Q: What is the target?

A: It is a molybdopterin-guanine dinucleotide biosynthesis protein from Propionibacteriaceae, possibly just one domain of it. The site is mostly helical, with both hydrophobic and acidic side chains.

Q: The target sequence is: MPHEDSPEKLARMHTWLDLVATEAGVEPEALAANQDALLDLISTVAHGPSRPGAPLTAFLVGVAVGRGADAADLIGRVDRLAAQTPS

The starting nanobody, numbered sequentially like the target, is: QVQLQESGGGLVQAGGSLKLSCTASGLTFKYFSMGWFRQIARKKREFVASISSYGGTTNYLDSVKGRFIISRDDAKNTLYLQMNSLKPEDTAVYYCAAAALYGVSKKAERYNYWGQGTQVTVSS

Computed backbone of the complex, before any changes:
């Protein structure tokens, strides 16, 4: 089966993100509640308005959340914006 | 090879309790988010509950919130679902699932590995 990842390979994302969180001085809990919604947002942006804009959209959301925006609310609003914006 | 094995299903009267277990092998359990899904005949699998790889974040289907408790014991590579105040509409096959995520997810497609399921039947 091409592209099937082993459990060890799949776990590398977790260990990589632990290293990133440590380097950035943030708690891993920042991902725990929002990861699924962010993955959905990236997919919506990539398949709609802009594939290369998808990771940049996530960055802008992160900046706004770091400045005090509510993550779930903002992700939802940007997801609706992306769904309304054809490629 | 990854194996997820559920146990603890059975027949119980409405208002009763059951505790499901799911033992995992072939993966580093603590790096995986875990979930319980259920399937009633001829319906899609329905999300029931999930728990993050840290164990600090949980998510529940609204209709089970307050009645079901998901938990994990990483030392035993085991996921649990305590089901209280059971109703006939909780009757289903319950599946354990593992995802390579930090956080919780309600979406079945996020989950990489699945158990065989255990039947829970709640009689009135």
């Amino acid at each position: 089966m091409p592209h099937e990842d082993s459990p060890e390979k799949l776990a590398r994302m977790h260990t990589w993100l632990d290293l990133v969180a440590t380097e950035a001085g943030v708690e891993p809990e920042a991902l725990a509640a929002n990861q699924d919604a962010l993955l959905d947002l990236i997919s919506t942006v990539a398949h709609g308005p802009s594939r290369p804009g998808a990771p940049l959209t996530a960055f802008l959301v992160g900046v706004a959340v770091g400045r005090g925006a509510d993550a779930a609310d903002l992700i939802g609003r940007v997801d609706r914006l992306a769904a309304q914006t054809p490629s | 090879q990854v194996q997820l094995q559920e146990s603890g299903g059975g027949l119980v009267q409405a208002g009763g309790s059951l505790k499901l277990s799911c033992t995992a092998s072939g993966l580093t359990f603590k790096y995986f988010s875990m979930g319980w899904f259920r399937q009633i005949a001829r319906k899609k699998r329905e999300f029931v509950a999930s728990i993050s790889s840290y164990g600090g974040t949980t998510n529940y289907l609204d209709s089970v919130k307050g009645r079901f408790i998901i938990s994990r014991d990483d030392a035993k590579n085991t996921l649990y679902l305590q089901m209280n105040s059971l109703k006939p509409e909780d009757t289903a096959v319950y599946y354990c699932a593992a995802a390579a995520l930090y956080g919780v997810s309600k979406k079945a497609e996020r989950y990489n590995y699945w158990g065989q399921g255990t039947q829970v039947t709640v009689s009135s």

How are edits judged?

A: Each mutant is compared with the parent, the best design so far. Structures and the effects of edits are inferred from computer predictions, not measured.

Q: What is the verdict on phenylalanine in place of the binder's Leu27 and glycine in place of Leu101? In CDR1, Leu27 grazes target Pro7; in CDR3, Leu101 rests against target Gln35.

A: Favourable: predicted binding goes up, and both edits enter the parent. Phe27 sits against target Pro7, Gly101 skims target Met13, His14 and Gln35, and binder Phe32 shifts from target Pro7 to Leu10. Better packing or less crowding could be responsible.

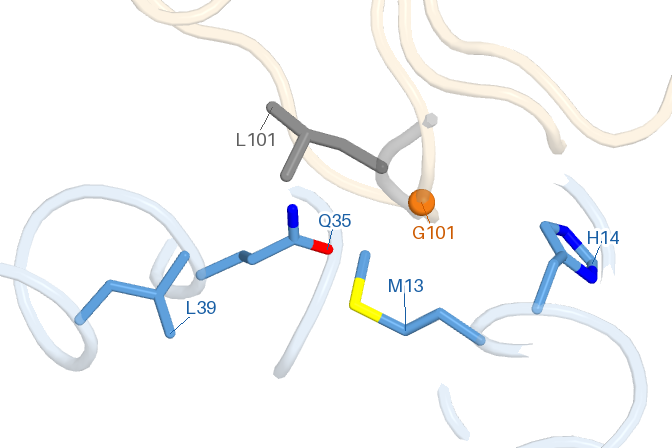
Glycine in place of Leu101 near target Met13, His14 and Gln35, with the old side chain gray, the new residue orange and the target blue. Each close-up shows one of several predicted models, with close polar atoms joined by dashes; a bond that most other predictions lack is treated as absent in the text.

Q: How does a mutant with leucine in place of Phe27 and glycine in place of Ser53 compare? Phe27 contacts target Pro7, and CDR2's Ser53 hydrogen-bonds to target His14.

A: It is predicted to bind far more weakly than the parent. No reliable pose emerges, though losing the serine's hydrogen bond may contribute.

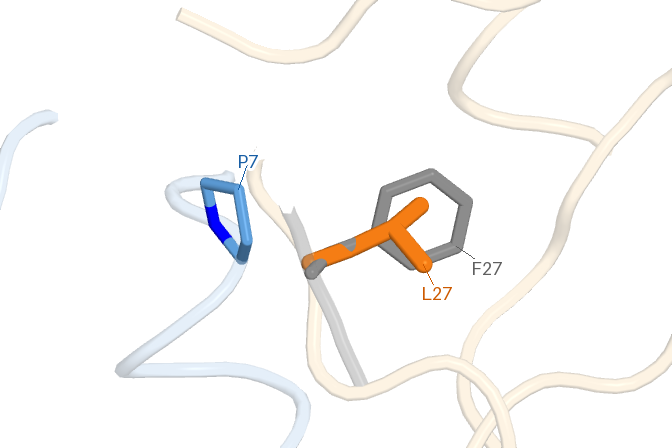
Leucine in place of Phe27, beside target Pro7.

Q: Does tryptophan in place of Val104, with isoleucine in place of Tyr113, weaken binding? In CDR3, Val104 bonds backbone to backbone with target Ala32, and Tyr113 leans on target Leu10.

A: Yes, greatly, in the prediction. Trp104 only brushes target Ala32 and Asp36, and Ile113 finds no lasting contact. Either the lost backbone bond or the lost ring could explain it.

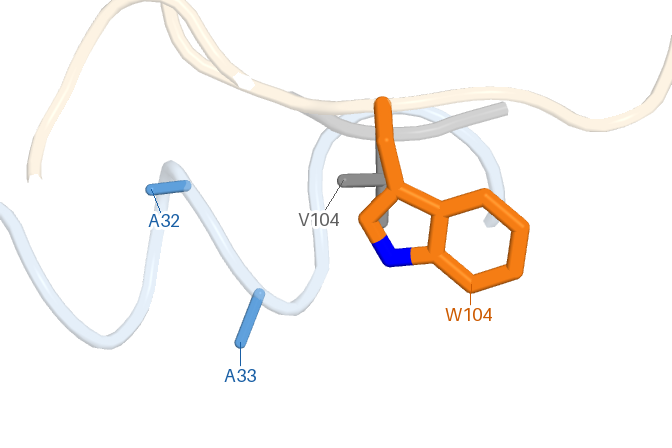
Tryptophan in place of Val104, near target Ala32 and Ala33.

Q: With isoleucine in place of Ser53, the partner of target His14, is binding expected to hold, rise or fall?

A: It is expected to fall steeply, with no dependable pose. Isoleucine has no hydroxyl and adds bulk, so this position probably suits a small polar residue.

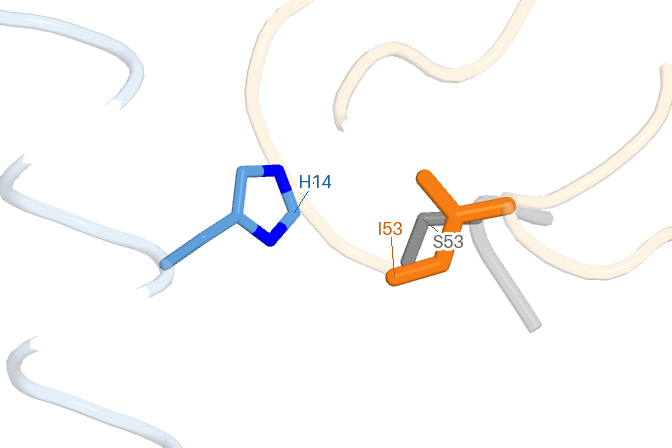
Isoleucine in place of Ser53, beside target His14.

Q: Is glutamine in place of Gly101, with histidine in place of Arg110, bad news? Gly101 skims target Met13, His14 and Gln35. CDR3's Arg110 forms salt bridges with target Asp36 and Asp40 and touches Leu39.

A: Yes, predicted binding suffers badly, and the pose is uncertain. Histidine, shorter and mostly uncharged, probably cannot keep those bridges, though glutamine may also matter.

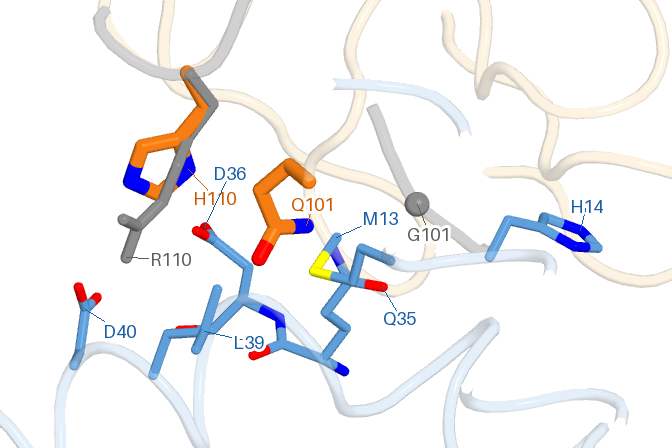
Histidine in place of Arg110 and glutamine in place of Gly101, overlaid on the parent's pose near target Gln35, Asp36 and Asp40.

Q: What is the verdict on methionine in place of Gly26 and threonine in place of Gly101? CDR1's Gly26 grazes target Pro7, and Gly101 lies lightly against target Met13, His14 and Gln35.

A: Very unfavourable: modelled binding drops, leaving no trustworthy pose. Either glycine may provide room or backbone freedom that a larger residue removes.

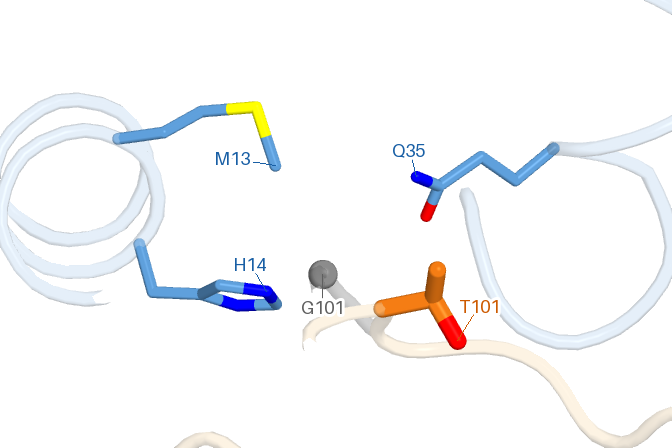
Threonine in place of Gly101, near target Met13, His14 and Gln35.

Q: How does aspartate in place of Tyr31, with valine in place of Ala100, compare? CDR1's Tyr31 covers target Ala11, His14 and Thr15; CDR3's Ala100 meets target Leu10.

A: Predicted binding is much weaker than the parent's, without a settled pose. Aspartate removes a broad ring and might repel target Asp18, but valine's effect cannot be separated out.

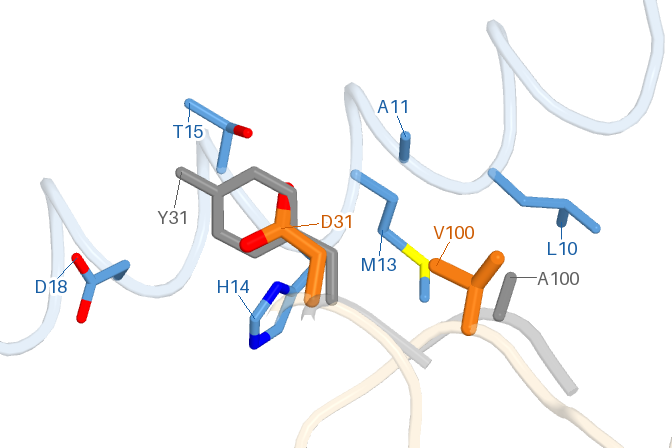
Aspartate in place of Tyr31 and valine in place of Ala100, near target Leu10, Ala11, His14 and Asp18.

Q: Does phenylalanine in place of Tyr113, which leans on target Leu10, weaken binding?

A: No, it strengthens predicted binding, and this mutant becomes the parent. Phe113 keeps target Leu10 and also reaches Pro7. A ring without the hydroxyl seems to suit this nonpolar patch.

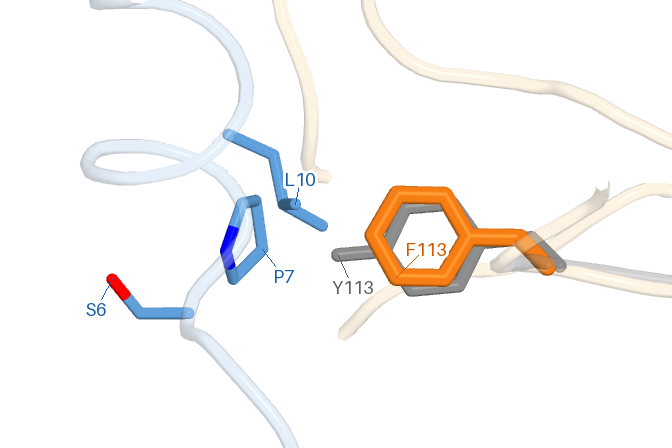
Phenylalanine in place of Tyr113, near target Ser6, Pro7 and Leu10.

Q: Should threonine in place of Phe32, which lies against target Leu10 and Ala11, keep, gain or lose binding?

A: It is expected to lose a great deal, and the binder cannot be placed reliably. Threonine is probably too small and polar to cover that surface.

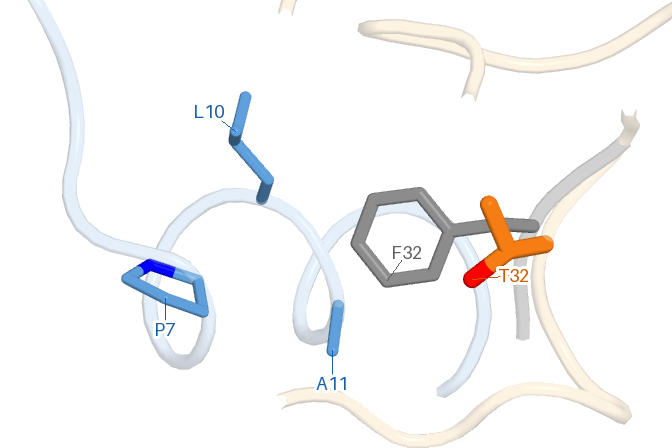
Threonine in place of Phe32, overlaid on the parent's pose near target Pro7, Leu10 and Ala11.

Q: Is threonine in place of Ser105 bad news? This CDR3 serine touches and hydrogen-bonds to target Asp36.

A: No, the prediction is about neutral, and the parent keeps serine. Threonine makes the same contacts, so its extra methyl apparently adds little.

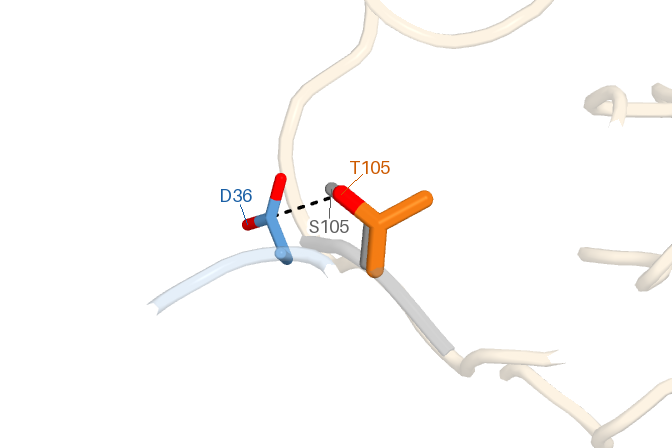
Threonine in place of Ser105, beside target Asp36.

Q: What is the verdict on serine in place of Phe32 and lysine in place of Gly103? Phe32 covers target Leu10 and Ala11; in CDR3, Gly103's backbone hydrogen-bonds to target Gln35.

A: Unfavourable: computed binding falls sharply, with no credible pose. Losing the ring may suffice, as threonine suggests, and lysine could also crowd the loop.

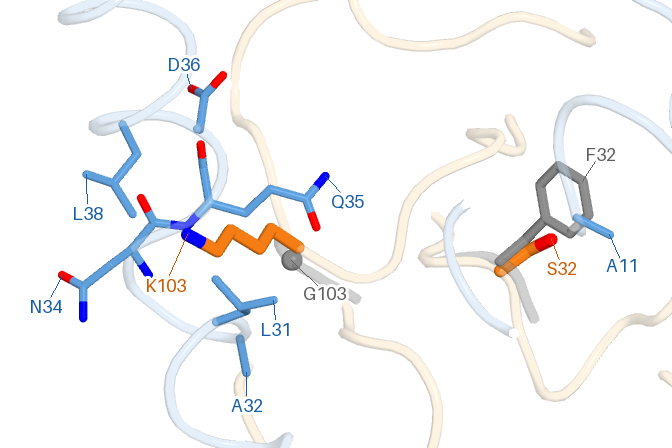
Lysine in place of Gly103 and serine in place of Phe32, overlaid on the parent's pose near target Ala11 and Gln35.

Q: How does valine in place of Thr57, with proline in place of Ala100, compare? CDR2's Thr57 contacts target Ala32 and Ala33. Ala100 touches target Leu10, and its backbone bonds to target Gln35.

A: It is predicted to bind more tightly, and both edits join the parent. Those contacts persist, while binder Tyr54 loses its hydrogen bond to target Asp18, so contacts do not explain the gain. Valine may suit the alanines, or proline may stiffen CDR3.

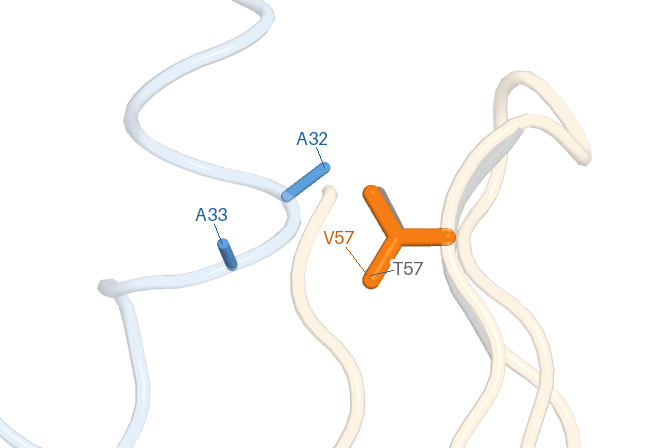
Valine in place of Thr57, near target Ala32 and Ala33.

Q: Does glutamine in place of Arg110, which bridges to target Asp36 and Asp40, weaken binding?

A: Yes, predicted binding is far weaker, and the pose is unresolved. Glutamine can hydrogen-bond but is neutral, which suggests that arginine's charge and reach matter.

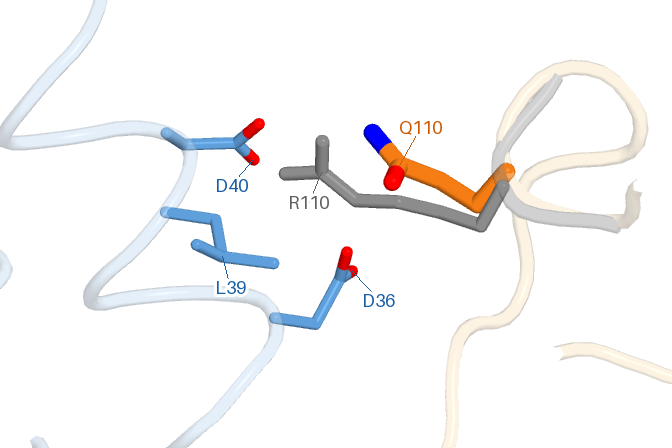
Glutamine in place of Arg110, overlaid on the parent's pose near target Asp36, Leu39 and Asp40.

Q: Should proline in place of Tyr31, with threonine in place of Val57, keep, gain or lose binding? Tyr31 covers target Ala11, His14 and Thr15; Val57 meets target Ala32 and Ala33.

A: A large loss is expected. Pro31 retains target Ala11 and His14 but misses Thr15, while Thr57 keeps both alanines. Binder Phe27 and Phe32 settle against target Pro7, and binder Tyr54 regains its bond. The missing ring may outweigh these gains, though neither edit is isolated.

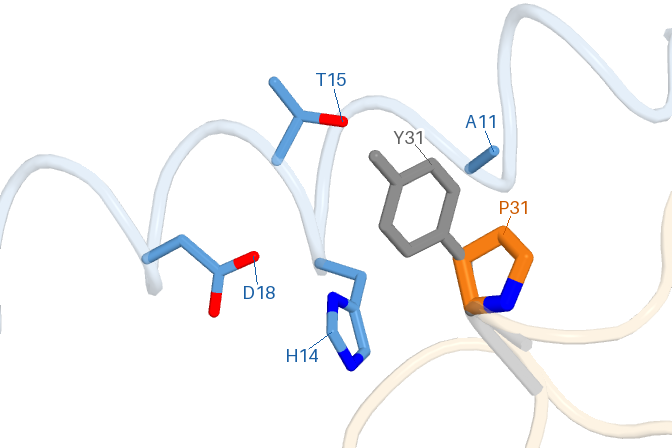
Proline in place of Tyr31, near target Ala11, His14 and Thr15.

Q: Is leucine in place of Phe27, with serine in place of Val57, bad news? Phe27 now only grazes target Pro7, and Val57 contacts target Ala32 and Ala33.

A: Yes, modelled binding suffers. Leu27 still grazes the proline, but Ser57 misses target Ala33, and binder Ser52 loses target Ala32. Thinner packing over the alanines is a plausible cause.

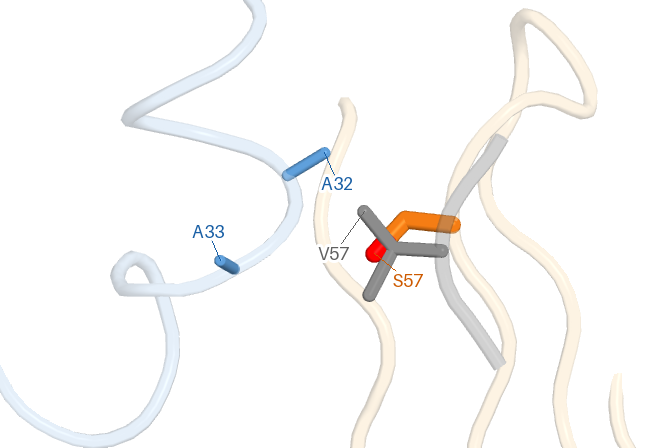
Serine in place of Val57, near target Ala32 and Ala33.

Q: What is the verdict on glycine in place of Ser52 and lysine in place of Tyr102? CDR2's Ser52 touches target Ala32. CDR3's Tyr102 nestles among target His14, Leu17, Pro28 and Leu31, hydrogen-bonding to Asp18 and, through its backbone, Gln35.

A: Strongly unfavourable: predicted binding goes down, with no convincing pose. Lysine probably fits the ring's pocket poorly, though glycine may contribute.

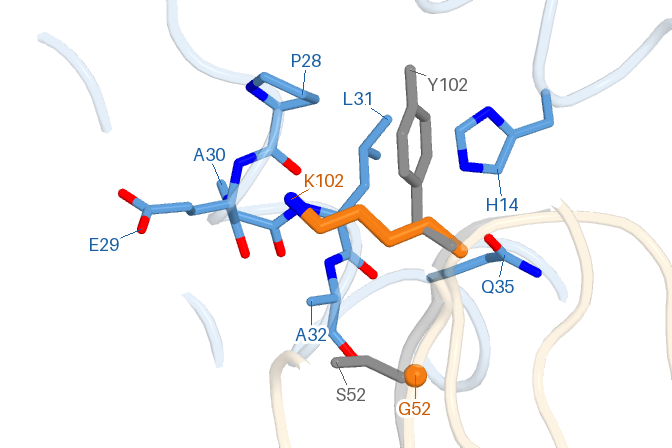
Lysine in place of Tyr102 and glycine in place of Ser52, overlaid on the parent's pose near target His14, Pro28, Leu31 and Ala32.

Q: How does leucine in place of Phe32, with serine in place of Tyr102, compare? Phe32 covers target Leu10 and Ala11, and Tyr102 fills that pocket beside target His14.

A: It is predicted to bind far more weakly, and its placement is unclear. Two rings go at once, and either loss could be responsible.

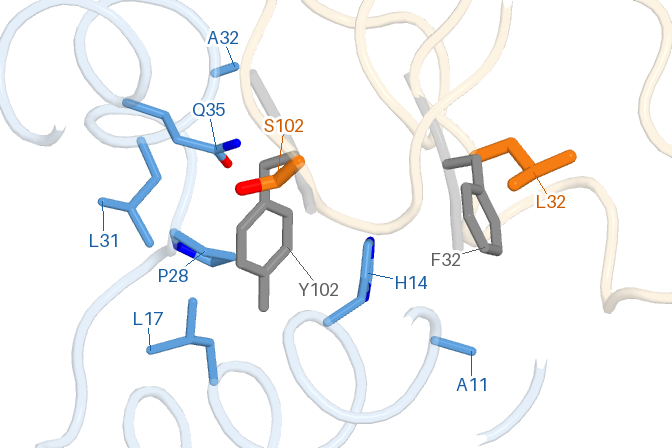
Serine in place of Tyr102 and leucine in place of Phe32, overlaid on the parent's pose near target Ala11, His14, Leu17 and Leu31.

Q: Which design comes out best?

A: The one carrying Phe27, Val57, Pro100, Gly101 and Phe113. Its predicted binding is far better than the starting design's, with moderate confidence in the interface.

Its sequence is: QVQLQESGGGLVQAGGSLKLSCTASGFTFKYFSMGWFRQIARKKREFVASISSYGGVTNYLDSVKGRFIISRDDAKNTLYLQMNSLKPEDTAVYYCAAAPGYGVSKKAERYNFWGQGTQVTVSS

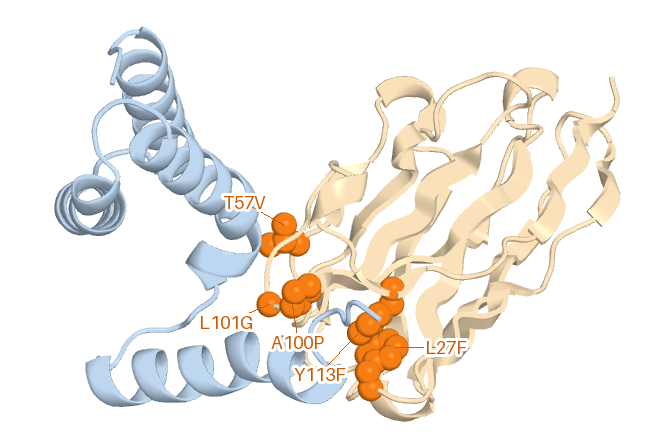
The final complex, with the target pale blue, the binder pale orange and side chains that differ from the start as orange spheres.

Q: What does this target want from a binder?

A: The predictions favour phenylalanines at binder positions 32 and 113 around target Leu10, a small hydrogen-bonding residue at 53 for target His14, and arginine at 110 for target Asp36 and Asp40. Single edits support these choices, and suggest that serine or threonine serves at 105.

Paired edits point less firmly to tyrosines at binder positions 31 and 102, phenylalanine at 27, valine at 57, proline at 100 and glycine at 101, with Gly103 and Val104 keeping their backbone bonds. The predictions favour avoiding edits that shrink the contacting rings, neutralise the arginine or add bulk where CDR3's backbone approaches the target.